The starting design is a minibinder of 74 residues with no settled place on its target: prediction cannot position it there with any confidence. The target is a bacterial THAP4-like heme-binding beta-barrel domain-containing protein, and the sequence given may be just one domain of it.

Target sequence: MEPVTKDYGLSLLPPFQCFMGQWEGLCKTFGLDGNFLEASAVHANIYWITPKIWHFHEHFENLYGYGEAVFHSDIKVTGKTCYAEDAQLKLHGTELIPYNYIFKVESTVSQSVIFNNHYFIDPNNRRIITHKLRDGESYIFQIQDFVRVA

Starting design: MPISLSTLIFKLKSKKDFFPDATIELRFENGRVVIEMKTKPGNTFKLNPKFDPPLTEEEKEELKKVVEELRKRK

Here is the predicted structure of the unmutated complex.
């Protein structure tokens, strides 16, 4: 059964295919009261390693010149879900409906959890809303906006 | 936009929560605080803010104590 999409010019794609490509974005970080804390430029490269394993590579660079980070992972896909696990992190992702995804990232050794809700505005523009918790308490929100560049 | 010491500490704690085995290096260079965390192969996290005015010796000691506490976490 194929996913149902509205006729807005969006193509039907296999689960997670819409993420593939190179992206440039902006990540804004906010505290619990909505106060702005920082912003970073983000460069992402996402591609299939095999039909069942995709890789992402993200490079964050603080806009004020005081920090950077690189994060990457290989993620296994089964149907509309994906997962990855190592000694420190467990990631589970799910396609809710075409172009709308939720990811849960858990620490394997602490009480830290991240929820990432992904929204595709169109095939070349997506937004991530991030909610971070520690010991069941929220402590950070982020909004990331990405434009596909390749 | 300059980072505050409290925000720096908050970011360190947050990263250590997700990467509890990460090593933490702390240095003070020319008014900058340099922190590098090695999380796992290919993952990196680096902060090198410059504080103006520079951190006081008391603030540096506070940061050193936080890093020591994070290294002992669990």
């Amino acid at each position: 059964m194929e996913p149902v999409t509205k006729d807005y010019g969006l193509s039907l794609l296999p689960p997670f295919q819409c993420f593939m490509g190179q992206w440039e974005g902006l990540c804004k970080t906010f505290g619990l009261d909505g106060n702005f804390l920082e912003a970073s430029a983000v460069h992402a490269n996402i591609y299939w390693i095999t039909p069942k394993i995709w890789h992402f590579h993200e490079h964050f660079e603080n806009l004020y010149g005081y920090g950077e980070a690189v994060f990457h992972s290989d993620i296994k896909v089964t149907g509309k879900t994906c997962y990855a696990e190592d000694a420190q992190l467990k990631l589970h992702g799910t396609e809710l409906i075409p172009y709308n995804y939720i990811f849960k990232v858990e620490s394997t050794v602490s009480q830290s959890v991240i929820f990432n809700n992904h929204y595709f505005i169109d095939p070349n523009n997506r937004r991530i809303i991030t909610h971070k918790l520690r010991d069941g308490e929220s402590y950070i929100f982020q909004i990331q906006d990405f434009v596909r560049v390749a | 936009m300059p980072i505050s010491l409290s925000t720096l500490i908050f970011k360190l704690k947050s990263k250590k929560d997700f990467f509890p085995d990460a090593t933490i290096e702390l240095r003070f260079e020319n008014g900058r605080v340099v922190i590098e965390m090695k999380t796992k192969p290919g993952n990196t996290f680096k902060l090198n803010p410059k504080f103006d005015p520079p951190l006081t010796e008391e603030e540096k000691e506070e940061l050193k104590k936080v890093v020591e506490e994070l290294r002992k976490r669990k």

All structures and effects on binding described here are a prediction model's presumably reasonable estimates, not measurements.

## Methionine 1 to leucine

With the binder's methionine 1 changed to leucine, predicted binding holds steady. The substitution trades one hydrophobic side chain for another in the loop that begins the chain. Neither version has a reliable position on the target, so there are no contacts to compare, and the starting design is kept.

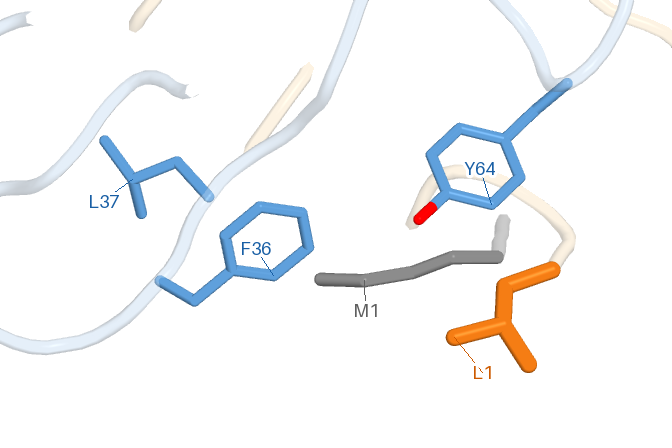
Methionine 1 to leucine, with the old side chain in gray, the new one in orange, and target residues Phe36, Leu37 and Tyr64 in blue. Dashes in these pictures mark polar contacts in a single prediction; some don't hold up in repeat predictions, and the text doesn't count them.

## Phenylalanines 10 and 45

The modelled grip of the variant carrying phenylalanine 10 to glutamate and phenylalanine 45 to asparagine neither tightens nor loosens. Polar groups replace aromatic rings in the binder's first helix and third strand, but its placement remains uncertain. The tie therefore says little about what those rings could do in an interface. Neither substitution is kept.

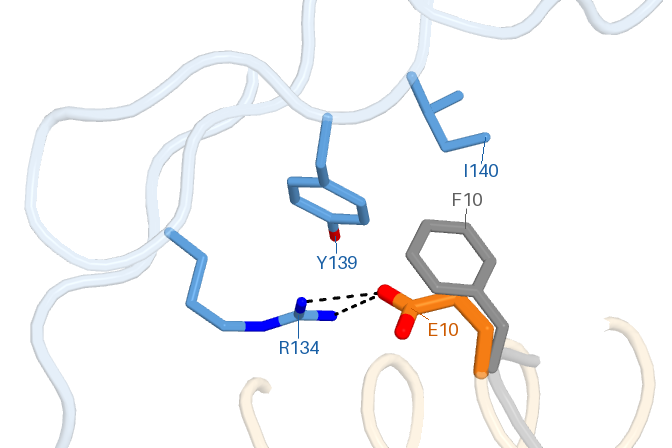
Phenylalanine 10 to glutamate, with target residues Arg134, Tyr139 and Ile140.

## Lysine 11 and proline 41

Upon changing lysine 11 to arginine and proline 41 to lysine, the complex is predicted to form far more readily. The binder now takes a definite position. Arg11, in its first helix, makes a salt bridge with the target's Glu38. Lys41, in a loop, pairs with the target's Asp86 and hydrogen-bonds through its own backbone to the target's His72.

Matching separate acidic sites plausibly fixes the binder's orientation, though this variant cannot divide the credit. Both substitutions are carried forward in the best design so far.

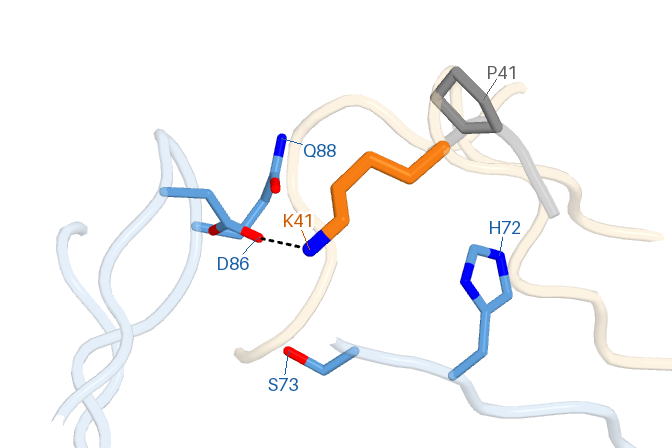
Proline 41 to lysine, with target residues His72, Ser73, Asp86 and Gln88.

## Asparagine 43 to serine

Should the binder carry asparagine 43 to serine, its affinity is expected to fall sharply. Asn43, in the third strand, hydrogen-bonds to the backbone of the target's His72; with serine, the whole binder loses its defined placement. Serine can also form hydrogen bonds, but it may be too short to reach a partner held in the main chain. Asparagine stays.

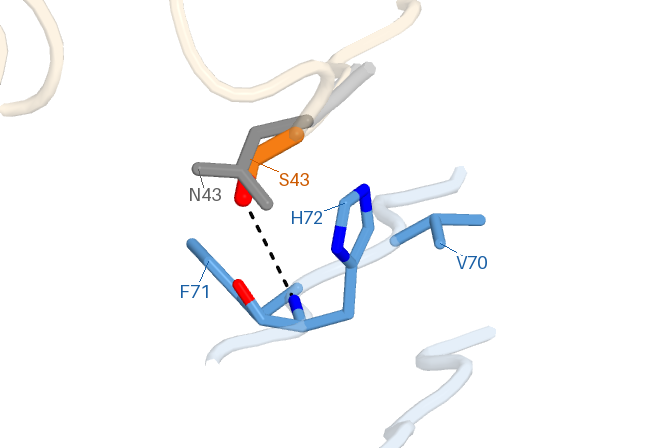
Asparagine 43 to serine, with target residues Val70, Phe71 and His72.

## Threonine 44 and phenylalanine 45

With threonine 44 to isoleucine and phenylalanine 45 to isoleucine, computed binding weakens. In the binder's third strand, position 44 keeps its backbone pairing with the target's Val70, and position 45 still rests against the target's Ala69 and Phe71. The shifts lie elsewhere: binder Phe19 leaves target Leu89, and binder Pro49 leaves target Tyr66, which instead bonds to the backbone of binder Met1 and Ile3. The strand may fit differently, but the contacts single out neither substitution, and both are dropped.

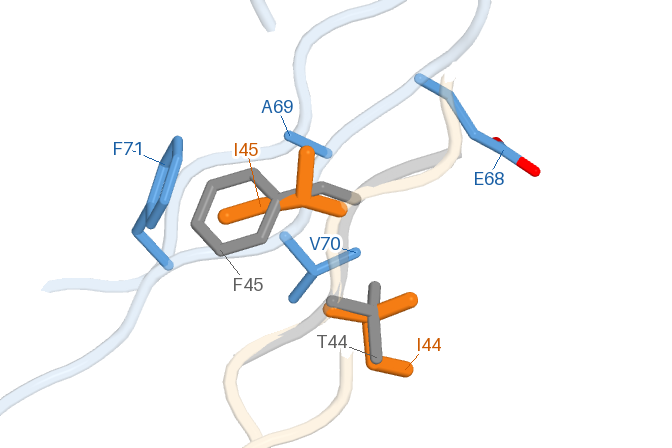
Threonine 44 and phenylalanine 45 each to isoleucine, with target residues Glu68, Ala69, Val70 and Phe71.

## Aspartate 17 to glutamate

The predicted grip of the aspartate 17 to glutamate variant is about unchanged. Asp17, in the binder's first helix, forms a salt bridge with the target's Arg134 and hydrogen-bonds to its Ser112. Glutamate preserves both, which may be why its extra length is tolerated, although the backbone bond to target Ser107 and the bond from binder Ser14 to Arg134 disappear. Aspartate is retained.

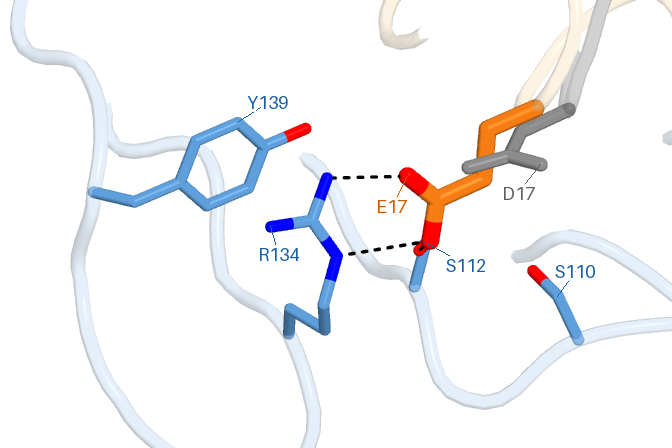
Aspartate 17 to glutamate, with target residues Ser110, Ser112, Arg134 and Tyr139.

## Glycine 42 to valine

Upon changing glycine 42 to valine, the modelled complex forms far less readily. Gly42, at the start of the binder's third strand, only grazes the target's His72, yet with valine the binder can no longer be placed reliably. So slight a contact does not explain the loss. Glycine may permit a backbone shape or a close approach that branched valine prevents, and it remains in place.

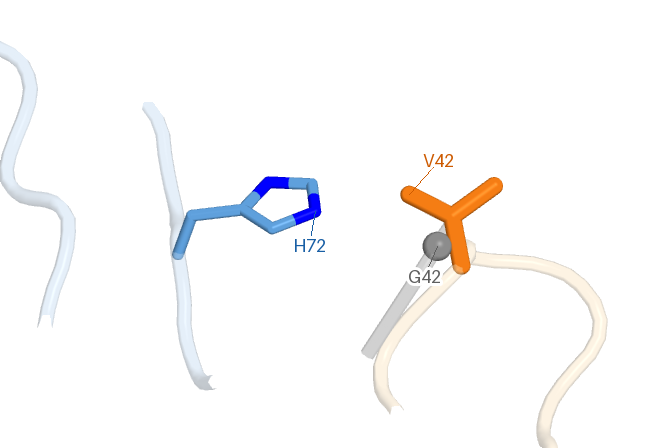
Glycine 42 to valine, with target residue His72.

## Aspartates 17 and 21

Should the binder carry aspartate 17 to arginine and aspartate 21 to tyrosine, its predicted affinity falls. Loop position 21 lies against the target's Gln88 either way. Arg17, however, loses the salt bridge to target Arg134 and merely brushes the surface. Binder Ser14 also lets go of Arg134, and binder Phe18 withdraws from target Ser107 and Val113. A positive charge near Arg134 is a likely cause, though tyrosine may contribute. Neither substitution is kept.

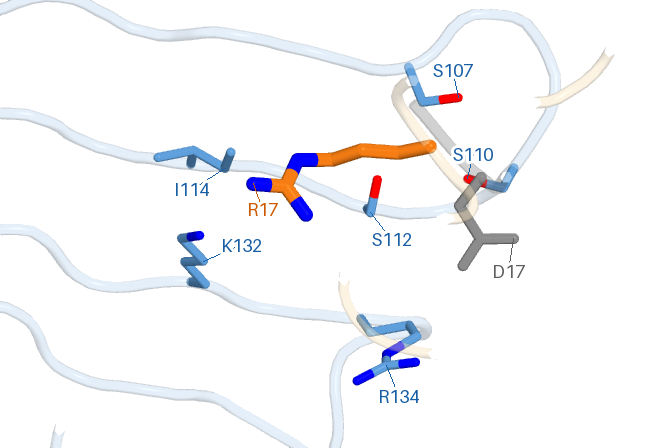
Aspartate 17 to arginine, with target residues including Ser107, Ser112, Lys132 and Arg134.

## Aspartate 17 to leucine

With aspartate 17 to leucine, binding is predicted to weaken. Leucine lies against the target's Arg134 and makes a backbone hydrogen bond to its Ser110, but offers neither the salt bridge nor the bond to target Ser112. Binder Ser14 loses its bond too, as it does without penalty in the glutamate variant. Together, the substitutions at position 17 suggest that negative charge is what counts. Aspartate stays.

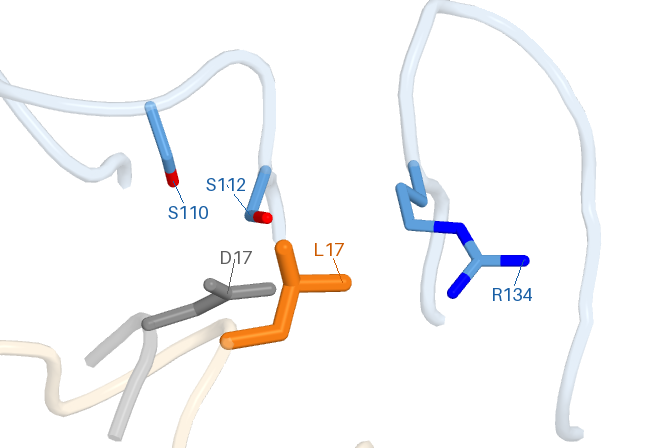
Aspartate 17 to leucine, with target residues Ser110, Ser112 and Arg134.

## Serine 14 to aspartate

The computed grip of the serine 14 to aspartate variant tightens greatly. Serine, in the first helix, hydrogen-bonds to the target's Arg134. Aspartate instead forms a salt bridge with the target's Lys132, hydrogen-bonds to its Tyr139, and fits against both that ring and its Ile140. Binder Phe10 gains contact with target Leu37 and binder Asp17 settles against target Ser112, while binder Phe19 leaves target Leu89.

Positions 14 and 17 lie about a helical turn apart, so one face now offers carboxylates to both Lys132 and Arg134, a likely source of the gain. This becomes the best design so far.

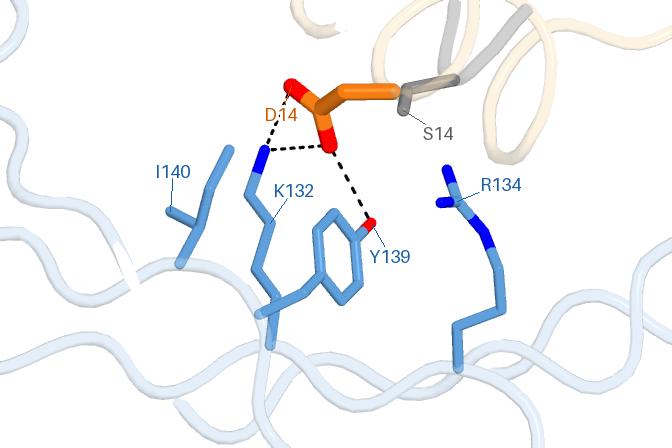
Serine 14 to aspartate, with target residues Lys132, Arg134, Tyr139 and Ile140.

## Lysine 74 to arginine

Upon changing lysine 74 to arginine, the complex is expected to form about as readily. The binder's last residue skims the target's Gln88 and Val109 as lysine, and only Val109 as arginine. An exchange that preserves charge at the rim presumably has little to act on. Lysine is retained.

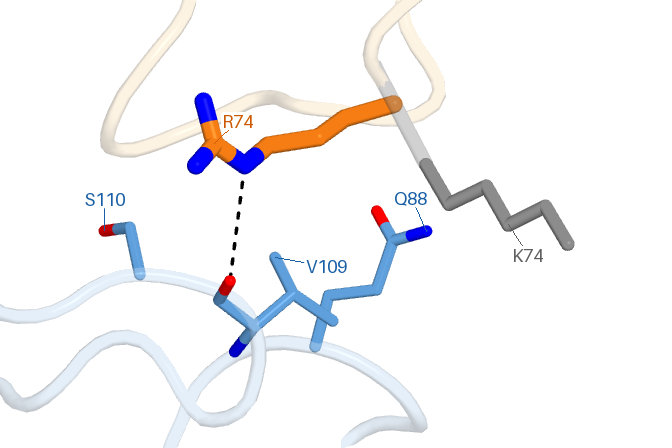
Lysine 74 to arginine, with target residues Gln88, Val109 and Ser110.

## Phenylalanine 10 to leucine

Should the binder carry phenylalanine 10 to leucine, its modelled affinity holds steady. From the first helix, the ring covers the target's Leu37, Tyr139 and Ile140. Leucine reaches only Ile140, but binder Thr7 now meets Leu37 and may compensate. The patch seems to accept a smaller hydrophobic group, though without a gain Phe10 stays.

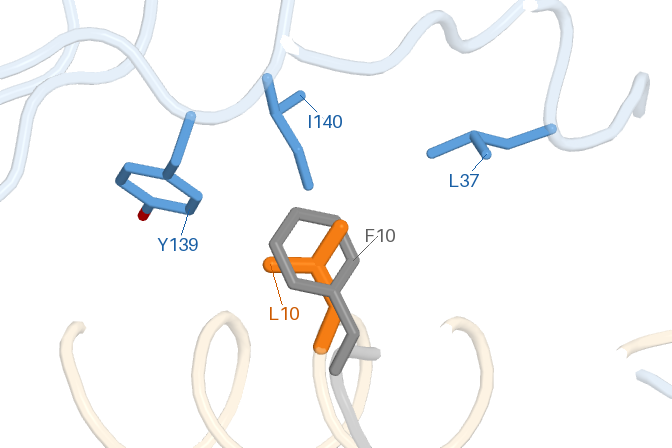
Phenylalanine 10 to leucine, with target residues Leu37, Tyr139 and Ile140.

## Lysine 41 and asparagine 43

With lysine 41 to glutamine and asparagine 43 to threonine, predicted binding weakens. Gln41 lacks lysine's charge, but keeps the backbone bond to target His72, touches target Asp86 and hydrogen-bonds to target Gln88. Thr43 still meets the target's Phe71 but loses the bond to the His72 backbone. That loss echoes the serine variant, although either substitution could be responsible here. Both are set aside.

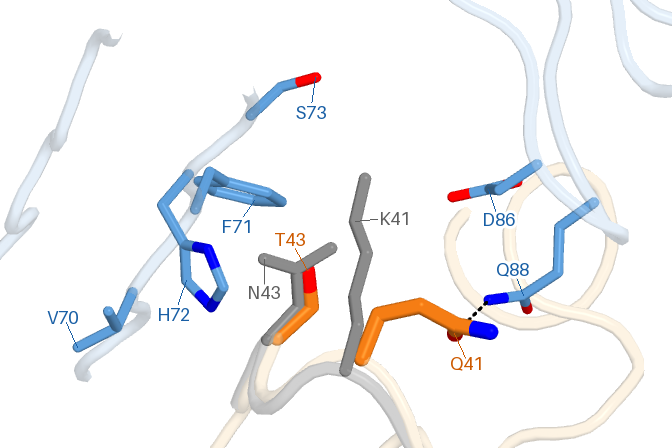
Lysine 41 to glutamine and asparagine 43 to threonine, with target residues including Phe71, His72, Asp86 and Gln88.

## Aspartate 21 to serine

The grip of the aspartate 21 to serine variant is predicted neither to tighten nor to loosen. In the best design so far, this loop aspartate scarcely reaches the target's Gln88, whereas serine bonds to it through the backbone. A peripheral hydrogen bond competes with water and may bring little net benefit. Asp21 remains.

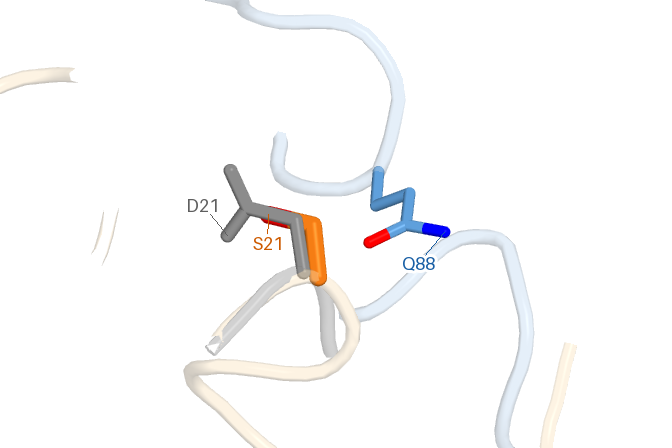
Aspartate 21 to serine, with target residue Gln88.

## Arginine 11 and asparagine 43

Upon changing arginine 11 to lysine and asparagine 43 to glutamine, the computed complex forms less readily. The polar links survive, with Lys11 paired to target Glu38 and Gln43 bonded to the backbone of target His72. Close packing suffers: position 11 no longer lies along Glu38, position 43 leaves target Phe71, and the binder's helix loses some contact with target Leu37, Ser112 and Ile140. Shape thus appears to matter as well as bonding, though the two effects cannot be separated. Neither substitution is kept.

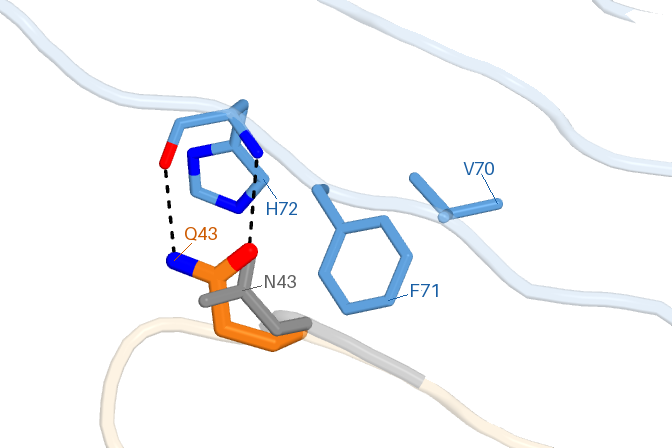
Asparagine 43 to glutamine, with target residues Val70, Phe71 and His72.

## Phenylalanine 18 to leucine

Should the binder carry phenylalanine 18 to leucine, its affinity is expected to fall. This ring in the first helix spreads across the target's Ser107, Ser112, Val113 and Ile114. Leucine meets only the target's Leu89 and Ile114, and binder Asp17 loses its backbone bond to Ser107 and its packing against Ser112. A broad, flat side chain probably covers these strands better, and Phe18 is retained.

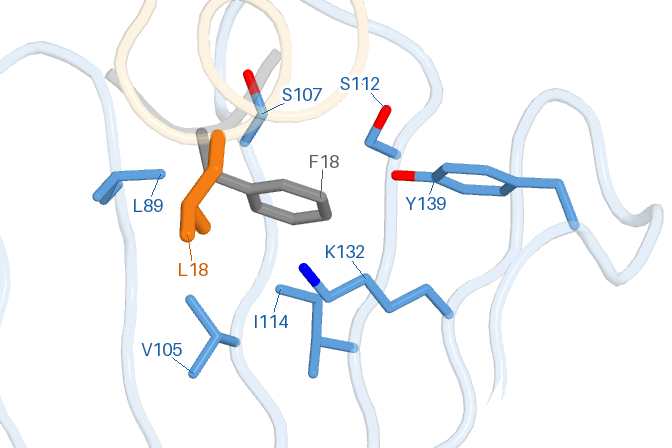
Phenylalanine 18 to leucine, with target residues including Leu89, Ser107, Ser112 and Ile114.

## Phenylalanine 19 to methionine

With phenylalanine 19 to methionine, modelled binding improves. Either side chain rests on the target's Phe71, but the surrounding loop resettles. Binder Pro20 trades target Val109 for Leu89, binder Asp21 reaches target Ala87, and binder Lys41 adds a bond to the backbone of target His72, while binder Asp17 gives up its bond to target Ser107. Flexible methionine may let its neighbours seat more closely. This becomes the best design so far.

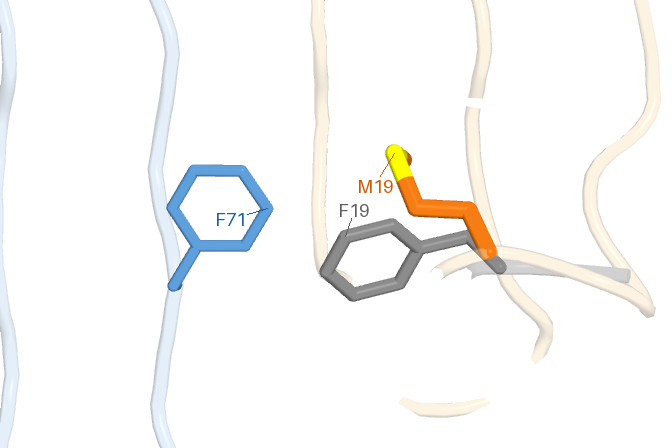
Phenylalanine 19 to methionine, with target residue Phe71.

## Lysine 41 to proline

The predicted grip of the lysine 41 to proline variant loosens. Lysine lies against the target's His72, bonds to that residue's backbone and to target Ser73, and forms a salt bridge with target Asp86. Proline, the starting residue, retains only the bond from its own backbone to His72. Because this reversal comes alone, it supports a contribution from Lys41 itself, probably through its long, charged side chain. Lysine stays.

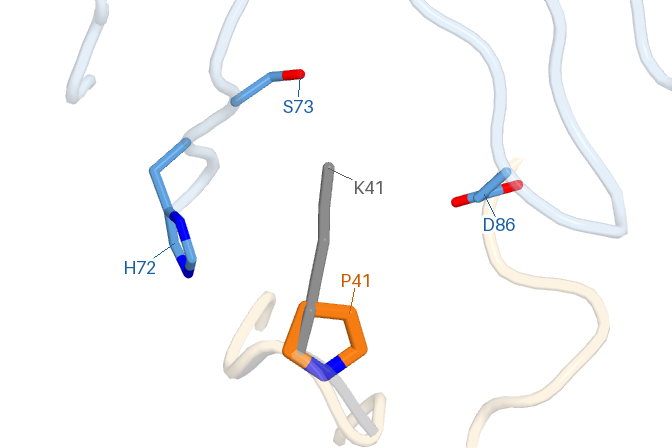
Lysine 41 to proline, with target residues His72, Ser73 and Asp86.

## The resulting design and the target's preferences

The best design overall carries lysine 11 to arginine, serine 14 to aspartate, phenylalanine 19 to methionine and proline 41 to lysine. It is confidently placed and predicted to bind far better than the start.

Final design: MPISLSTLIFRLKDKKDFMPDATIELRFENGRVVIEMKTKKGNTFKLNPKFDPPLTEEEKEELKKVVEELRKRK

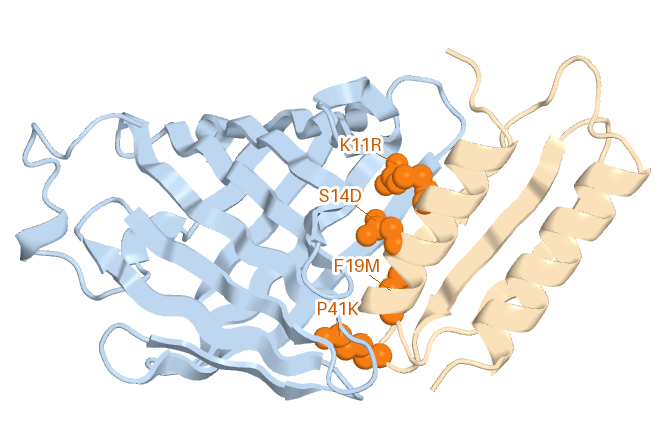
The whole final complex, with the target in pale blue, the binder in pale orange, and side chains that differ from the start as orange spheres.

The predictions favor a binder helix that matches the target's charges: arginine at 11 facing Glu38, aspartate at 14 facing Lys132, and either acidic residue at 17 facing Arg134. The match is imperfect, since binder Lys15 sits near the like-charged Lys132, and no variant tests that position. On the same helix, phenylalanine is preferred to leucine at 18, whereas 10 accepts either. Just beyond it, methionine at 19 is favored over phenylalanine against the target's Phe71.

They also favor backbone pairing of binder residues 44, 46 and 48 with the target's Val70, Glu68 and Tyr66. Leading into that stretch, the preferred residues are lysine at 41 for target Asp86, glycine at 42, and asparagine at 43 for the backbone of target His72. Modest changes at binder positions 21 and 74 make little difference. The predictions argue against losing the negative charge at 17, returning to proline at 41, adding valine's bulk at 42, replacing the asparagine at 43, or placing isoleucine at both 44 and 45.